# Reshaping a minibinder for the Rex repressor

The target is the redox-sensing transcriptional repressor Rex from Spirochaetales: MKKQISKPARERLIQLLRLLDQLEGSGEKTLITSGEIEMLTGWTDATVRRDISLLSANSATSSGYSIATLRTAIEDALSINRGERACCIVGLGRLGSALLEYEGLSSSSFVLKAGFDISKNRCETLRSSIPLYSTLRMERVIRDERIEFAILAVPEAVAQEVVDKLCEYGIKGIVNFTSRVLQVQETVSVQSLSVLDALQNLSSIV

The starting design is a helical minibinder of 68 residues: SELDKLQDELTDIASRLSSGATPEEKKEIYRRAMAIKAAGERLKAAGDDDPADVQELLSYTNAVISNI

This is the structural model for those sequences.
């Protein structure tokens, strides 16, 4: 049974995974200490050790944490490398169409299978390496491609209606780029990403 | 087609509404949304388009109207 990891700890572990990738890319470093992690991130040594203790595999050695073991333990805890994880983009306006070209997914297990828009003209004219469909096809395509995640980039005014359909069609996770606070059933998870929210959070600190 | 044009206009007004329309802009958006709804109902009655496509247009339009 997987131990529950709090949202703050999960967010730190995702960032730690990115840090470890950066360190491997720049050199032949094989070990890292909690003190080194503190210096690079600003998280306290104690917080780092506590977060790492949540992982199922022991990466610790007498000289620090094995980077390879730590990476694998984080990936397992976050269920990241569990094979191909199918995603779609819904809404192909300025943001959604830009996300079609987002290369950050190319080194991950997350694969874009489809893009959807109500405008047939957009679906026919946008350049895309993946198939683009009208939203009428969402149910069929989501089921046929076993799509688990939707990146929601529709106008805010229609976001809840689109989400209701996505949930009905079996979507289990939503990355919400709209400003709408979404209502979803408890079996569906939402991660909201907003430039405004980020700025508001920063304004409370700086 | 007329349906294609209505879909494009619908995405335009939904985007304008979401980007912080003023009260005057909202009045114009409402008028445009009601015109799209009326046109969609005419297309539904005419029966020359795929009924599912017309119903999707109307449903999306109603969602936009509800959020003005």
């Amino acid at each position: 049974m997987k131990k529950q990891i709090s949202k703050p700890a999960r967010e730190r572990l995702i960032q730690l995974l990115r840090l470890l990738d950066q360190l491997e890319g720049s050199g032949e470093k094989t070990l890292i200490t909690s003190g080194e992690i503190e210096m690079l991130t600003g998280w306290t040594d104690a917080t780092v050790r506590r977060d790492i203790s949540l992982l199922s595999a022991n990466s610790a050695t007498s000289s620090g944490y094995s980077i390879a073991t730590l990476r694998t333990a984080i990936e397992d805890a976050l269920s990241i490398n569990r094979g191909e994880r199918a995603c779609c983009i819904v809404g192909l306006g300025r943001l959604g169409s830009a996300l079609l070209e987002y290369e950050g997914l190319s080194s991950s297990s997350f694969v874009l299978k489809a893009g959807f828009d109500i405008s047939k003209n957009r679906c026919e004219t946008l350049r895309s390496s993946i198939p683009l469909y009208s939203t009428l096809r969402m149910e069929r395509v989501i089921r046929d491609e076993r799509i688990e995640f939707a990146i929601l980039a529709v106008p805010e005014a229609v976001a809840q209606e689109v989400v209701d359909k996505l949930c009905e069609y079996g979507i289990k996770g939503i990355v919400n780029f709209t400003s709408r606070v979404l209502q979803v059933q408890e079996t569906v998870s939402v991660q909201s990403l907003s430039v405004l929210d980020a700025l508001q959070n920063l304004s409370s600190i700086v | 087609s007329e349906l294609d044009k209505l879909q494009d206009e619908l995405t335009d007004i939904a985007s304008r509404l979401s980007s912080g329309a003023t009260p005057e802009e909202k009045k114009e958006i409402y008028r445009r949304a009601m015109a799209i709804k009326a046109a969609g109902e005419r297309l539904k009655a005419a029966g020359d388009d795929d009924p599912a496509d017309v119903q999707e247009l109307l449903s999306y339009t109603n969602a936009v109207i509800s959020n003005i």

The site on Rex includes the nonpolar residues I118, L136, P155, A157, V158 and V162. Alongside them lie a mostly polar stretch from D117 to R122 and the charged side chains of R137, E161 and K165. The binder meets this surface with helices 1 and 3. Every residue numbered above 100 here belongs to Rex, and all the others belong to the binder.

The structures and binding outcomes that follow are all computer predictions, with no measurements behind them. Each design is made from the best design so far and compared with it.

## Helix 3 and the surface around I118

Can E56Y/A63Y be expected to help the binder engage Rex? On helix 3, E56 rests against I118, T135 and L136, hydrogen bonding to T135 and the backbone of L136, while A63 touches E161.

No, the pair is predicted to be detrimental, and no reliable bound arrangement emerges. Lost hydrogen bonds or crowding by the large rings could be responsible, but the two substitutions cannot be judged separately.

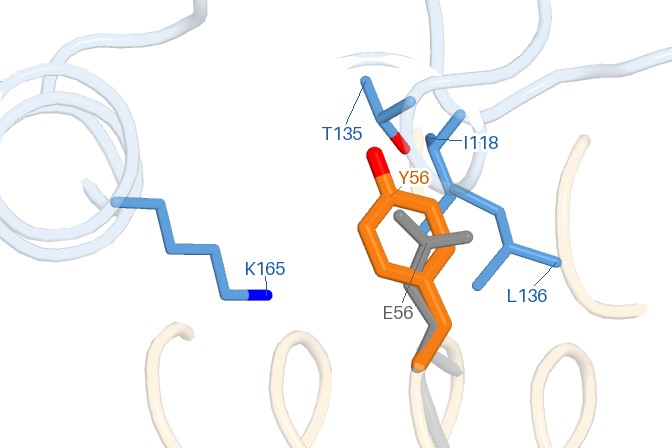
E56Y is overlaid on the earlier pose near Rex's I118, T135 and L136, with the old side chain gray, the new one orange and target residues blue. The close-ups each come from a single predicted structure, whose polar contacts are dashed; the discussion ignores those that don't recur across predictions.

What verdict would you give S59E/Y60M? Also on helix 3, S59 hydrogen bonds to E161, and Y60 lies against I118 and V158.

Neutral: predicted binding is about flat, so the starting design stays. E59 forms a salt bridge with K165, and M60 keeps the tyrosine's partners. A flexible nonpolar chain seems able to stand in for the ring, although the two changes might also offset each other.

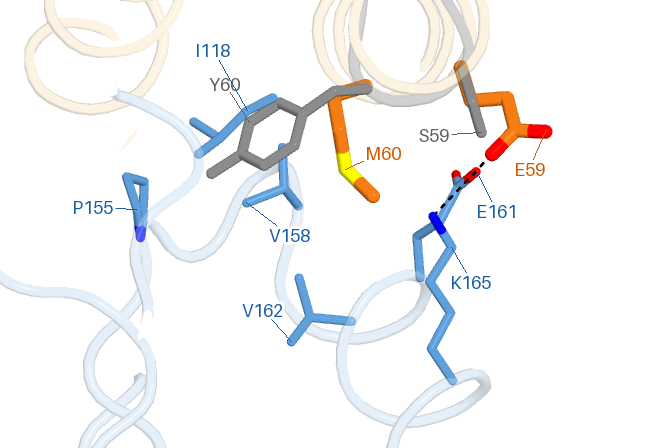
S59E and Y60M are shown with Rex's I118, V158, E161 and K165.

Does E56T leave Rex more firmly bound in the prediction? This time the glutamate that reaches T135 and L136 is the only residue to change.

No, less firmly, and the binder has no dependable placement. In this setting, threonine is probably too short to reproduce the glutamate's hydrogen bonds.

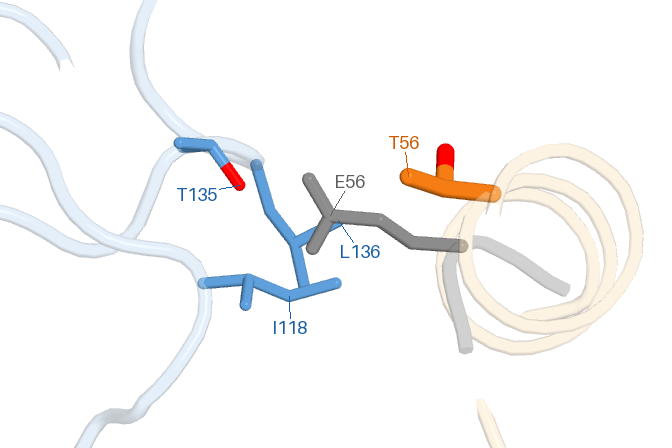
E56T appears beside Rex's I118, T135 and L136.

## Helix 1 and the neighbouring position 60

Is S18I/Y60N a better binder, a worse one or an equivalent one, as modelled? S18, on helix 1, touches P155 and E156 and hydrogen bonds to the backbone of E156 and A157. Y60 covers I118 and V158.

It is predicted to be a far worse binder, with no convincing pose. Isoleucine lacks serine's hydroxyl, and asparagine offers a small polar group to a greasy patch. Either could explain the drop.

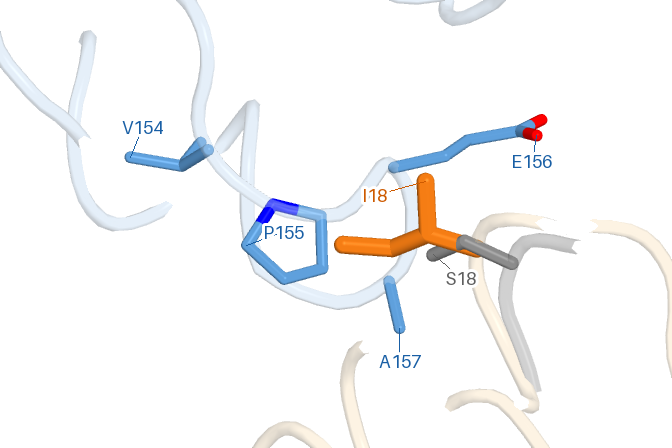
S18I is superimposed on the earlier pose beside Rex's P155, E156 and A157.

Is predicted binding impaired by T11K? This helix 1 threonine only grazes D117, I118, S119 and R122.

No, it is preserved at about the same level, and the substitution is not kept. The longer lysine lies against D117 and I118 and makes a salt bridge with D117. Those contacts look useful, and they do not explain the lack of a gain.

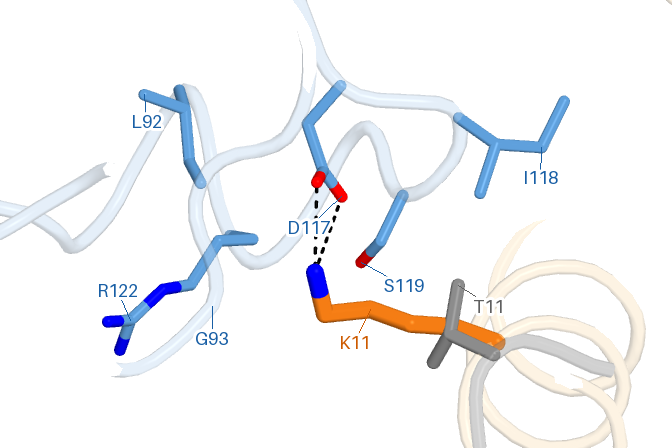
T11K is shown among Rex's D117, I118, S119 and R122.

Can L17P/Y60R be regarded as beneficial? L17 touches A157 from helix 1, and Y60 sits on I118 and V158.

No, the pair is predicted to be severely detrimental, leaving the binder's position uncertain. Proline tends to disrupt helices, and arginine brings a charge to a nonpolar surface, so both are plausible causes.

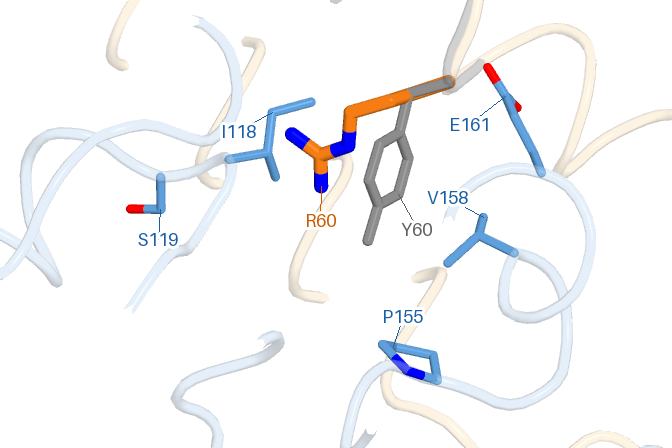
Y60R is laid onto the earlier pose near Rex's I118, V158 and E161.

How would you judge A14F/S18H? Both original residues are small and meet P155 from helix 1, with S18 also bonding to the neighbouring Rex backbone.

Unfavourable: predicted binding goes down, and no clear complex forms. Helix 1 may pass too close to P155 to accommodate one or both rings.

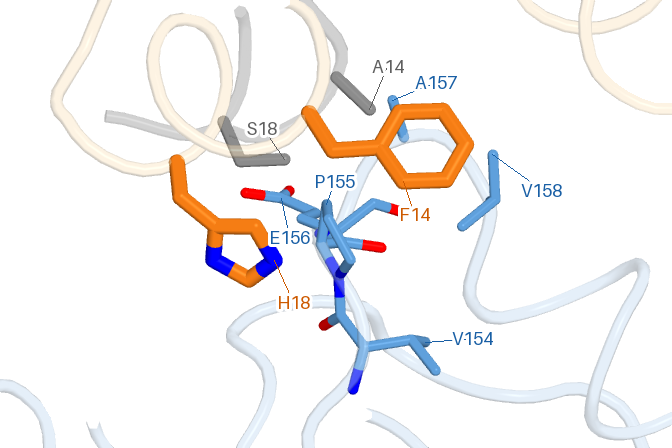
A14F and S18H are overlaid on the earlier pose alongside Rex's P155, E156 and A157.

Would you expect D8S to hold Rex more firmly than the best design so far? D8, on helix 1, hydrogen bonds to S119 and N121 and leans against N121.

No, the predicted hold is less firm, and the pose becomes unreliable. Since this is the only change, the aspartate itself appears to matter. Serine probably lacks the reach or the charge to engage this polar stretch as well.

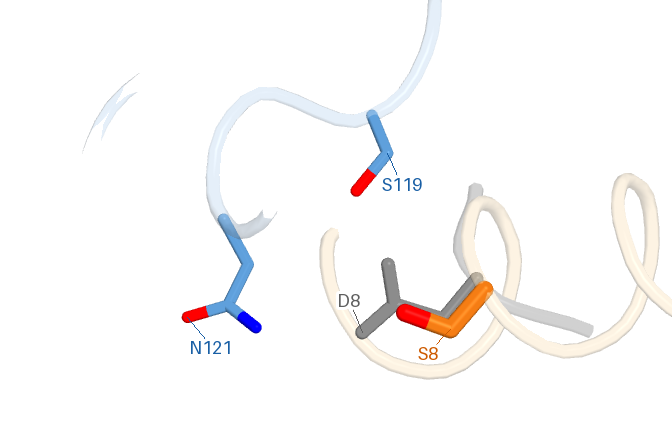
D8S is drawn with Rex's S119 and N121.

## Helix 3 along A157 to K165

Does S59D make a better, worse or equivalent predicted binder? The serine it replaces hydrogen bonds to E161.

It comes out roughly equivalent, so the starting design remains in place. D59 has no lasting contact with Rex, which suggests that the serine's hydrogen bond contributes little. That also fits the neutral result for the design containing S59E.

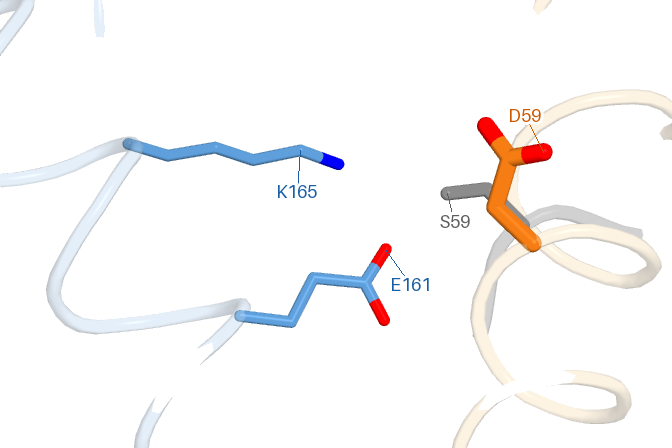
S59D is shown near Rex's E161 and K165.

Does Y60F/N67S impair modelled binding? Y60 contacts I118 and V158. N67, at the end of helix 3, touches A157 and hydrogen bonds to its backbone and to R180.

Not at all: predicted binding is greatly enhanced, and this becomes the best design so far. F60 keeps I118 and V158 and adds E161 and V162, while S67 simply rests on A157. Elsewhere, D53 gains contact with L136, L17 leaves A157, and S18 no longer nestles against P155 and E156.

Removing the tyrosine hydroxyl may let the ring settle into the nonpolar patch without burying a polar group. The smaller residue at 67 could also help the binder shift, so the credit belongs to the pair.

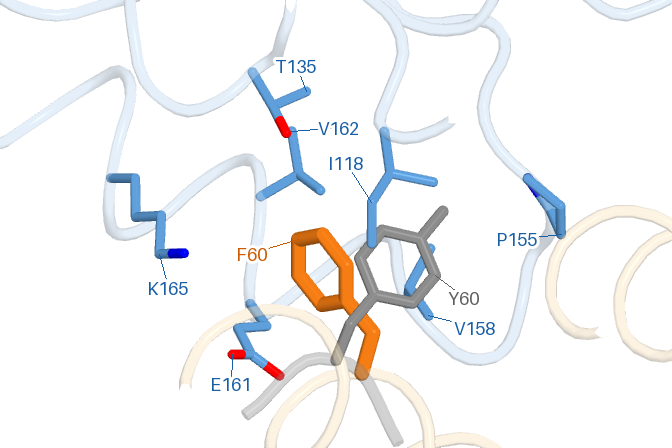
Y60F is shown with Rex's I118, V158, E161 and V162.

## Around L136 and the stretch from D117 to N121

Can Q7M/E56T be counted as helpful for engaging Rex? In the best design so far, Q7 on helix 1 touches I118 and hydrogen bonds to the backbone of K120. E56 contacts T135 and L136, with a hydrogen bond to T135 and a salt bridge to K165.

Yes, the pair is predicted to be beneficial, and both substitutions carry forward. M7 lies against I118 and L136, and T56 against L136 and K165. D4 gains a salt bridge with K120, while D8 and T11 bond to the backbone of K120 and S119, respectively. D8 loses its contacts with N121, and D53 its salt bridge with K120.

Methionine and threonine may together give L136 a more nonpolar surround. E56T alone hurts the starting design, so either its effect depends on its surroundings or Q7M outweighs its cost.

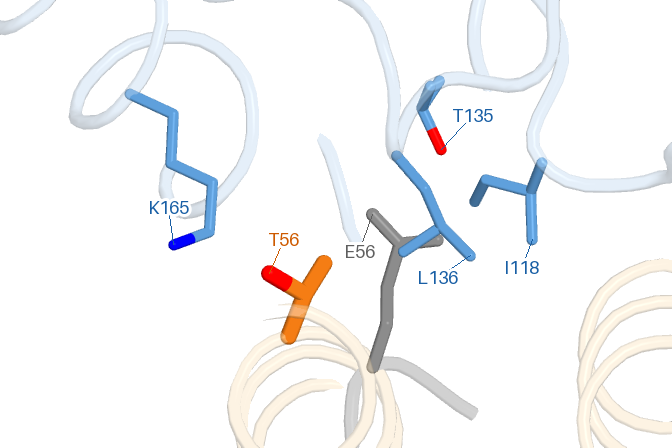
E56T is drawn among Rex's I118, T135, L136 and K165.

What is your verdict on T11I/V64Y? T11 now touches S119 and hydrogen bonds to its backbone, while V64 on helix 3 just brushes A157 and V158.

Strongly unfavourable: predicted binding falls a long way, with no trustworthy pose. Isoleucine cannot make the threonine's hydrogen bond, and tyrosine may be too large for the space at 64. Their separate effects are unknown.

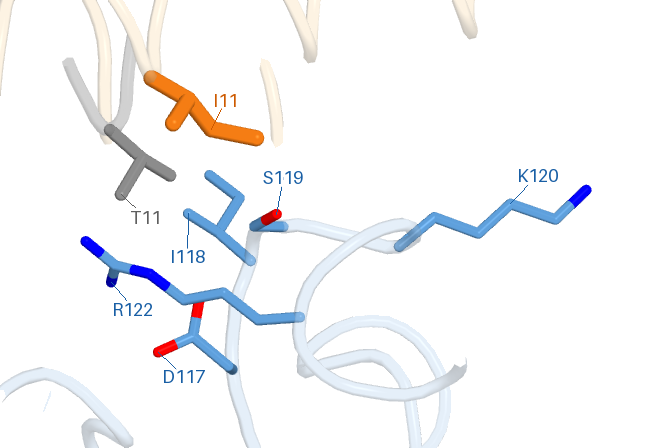
T11I appears beside Rex's D117, I118, S119 and K120.

Is Rex predicted to be bound more firmly with D53E/F60H? On helix 3, D53 touches L136 and forms a salt bridge with R137. F60 now contacts I118, E161, V162 and K165.

No, far less firmly. E53 keeps L136 but pairs with K120 in place of R137, and H60 touches only V158 and E161. On helix 1, M7 loses L136, and D8 and T11 lose their backbone hydrogen bonds to K120 and S119. The more polar histidine may suit the patch poorly, but the switched salt bridge could equally be responsible.

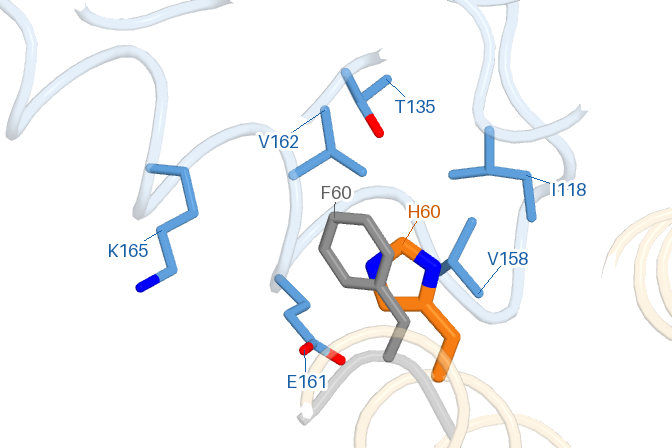
F60H is shown with Rex's I118, V158, E161, V162 and K165.

How does D53E rate by itself: better, worse or equivalent? The aspartate that meets L136 and R137 grows by one methylene group, and F60 stays.

It is a far worse predicted binder. E53 again touches L136 and pairs with K120, and the same helix 1 contacts disappear, even though F60 picks up V158. The longer side chain may favour a partner that draws the interface out of alignment. Because D53E is enough to cause a large loss, the previous result cannot be pinned on histidine.

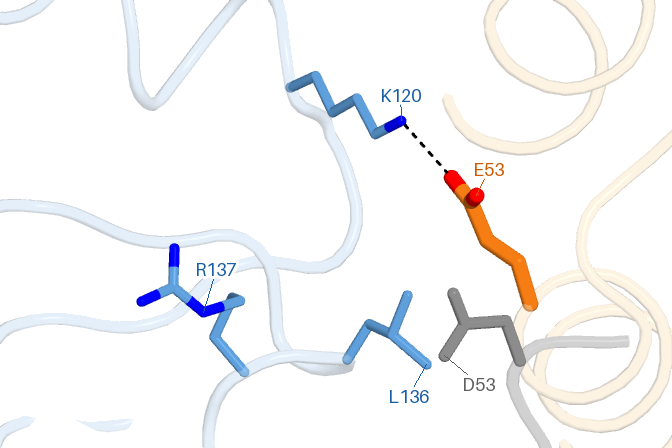
D53E is drawn with Rex's K120, L136 and R137.

Is computed binding impaired by T11K in the best design so far? Here the threonine rests on S119 and hydrogen bonds to its backbone.

Not at all: it is predicted to improve, and the lysine is kept. K11 makes a salt bridge with D117 and lies along I118 and S119. L3 also gains contact with L136, and D8 bonds to the backbone of N121.

The same substitution is neutral in the starting design, despite forming the same salt bridge. The intervening changes may position helix 1 so that lysine now supports the contacts around it.

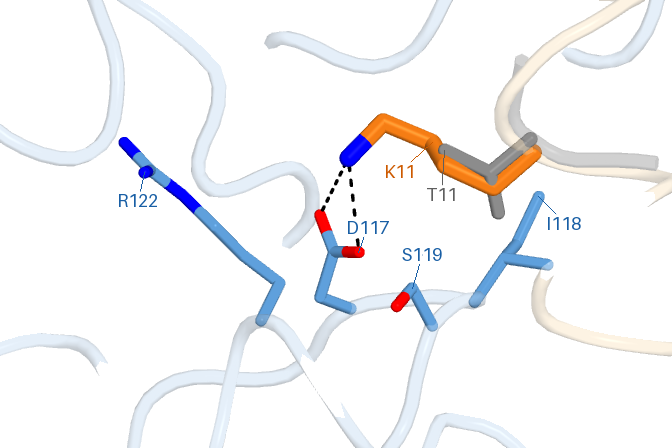
T11K is shown against Rex's D117, I118, S119 and R122.

## The whole interface

The best design overall carries Q7M/T11K/E56T/Y60F/N67S. It has a confidently modelled interface and is predicted to bind far better than the start.

Its sequence is: SELDKLMDELKDIASRLSSGATPEEKKEIYRRAMAIKAAGERLKAAGDDDPADVQTLLSFTNAVISSI

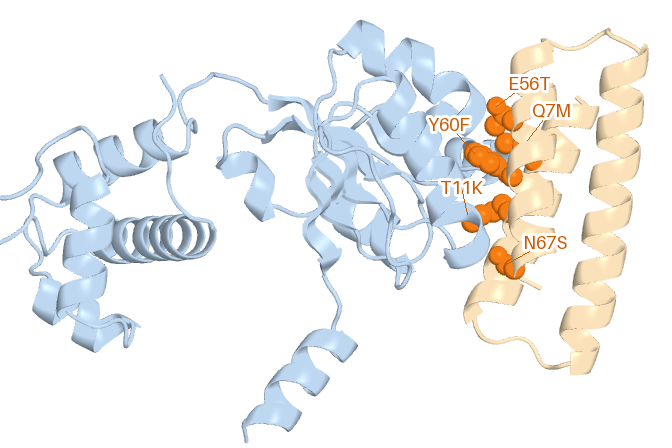
The final complex shows Rex in pale blue and the binder in pale orange, with side chains that differ from the start as orange spheres.

The predictions favour a nonpolar centre. F60 covers I118 and V162, M7 spans I118 and L136, and L3 and T56 add to the cover on L136. The evidence supports F60 together with S67, and M7 together with T56, rather than any of them alone.

Around that centre, they favour charged side chains with the appropriate reach: aspartate at 53 for R137, aspartate at 8 for S119 through N121, and lysine at 11 for D117 once the other substitutions are present. D4 pairs with K120, though its importance is untested. Small residues at 14, 18 and 67 appear to suit the surface from P155 to A157, while position 59 is comparatively tolerant.

The clearest changes to avoid are lengthening D53 to glutamate, trimming D8 to serine, and introducing T56 alone into the starting design. With less certainty, since they come from paired substitutions, the predictions also discourage strongly polar or charged residues at 60, proline in helix 1, isoleucine at 11, and bulky side chains at 14, 18, 56, 63 and 64.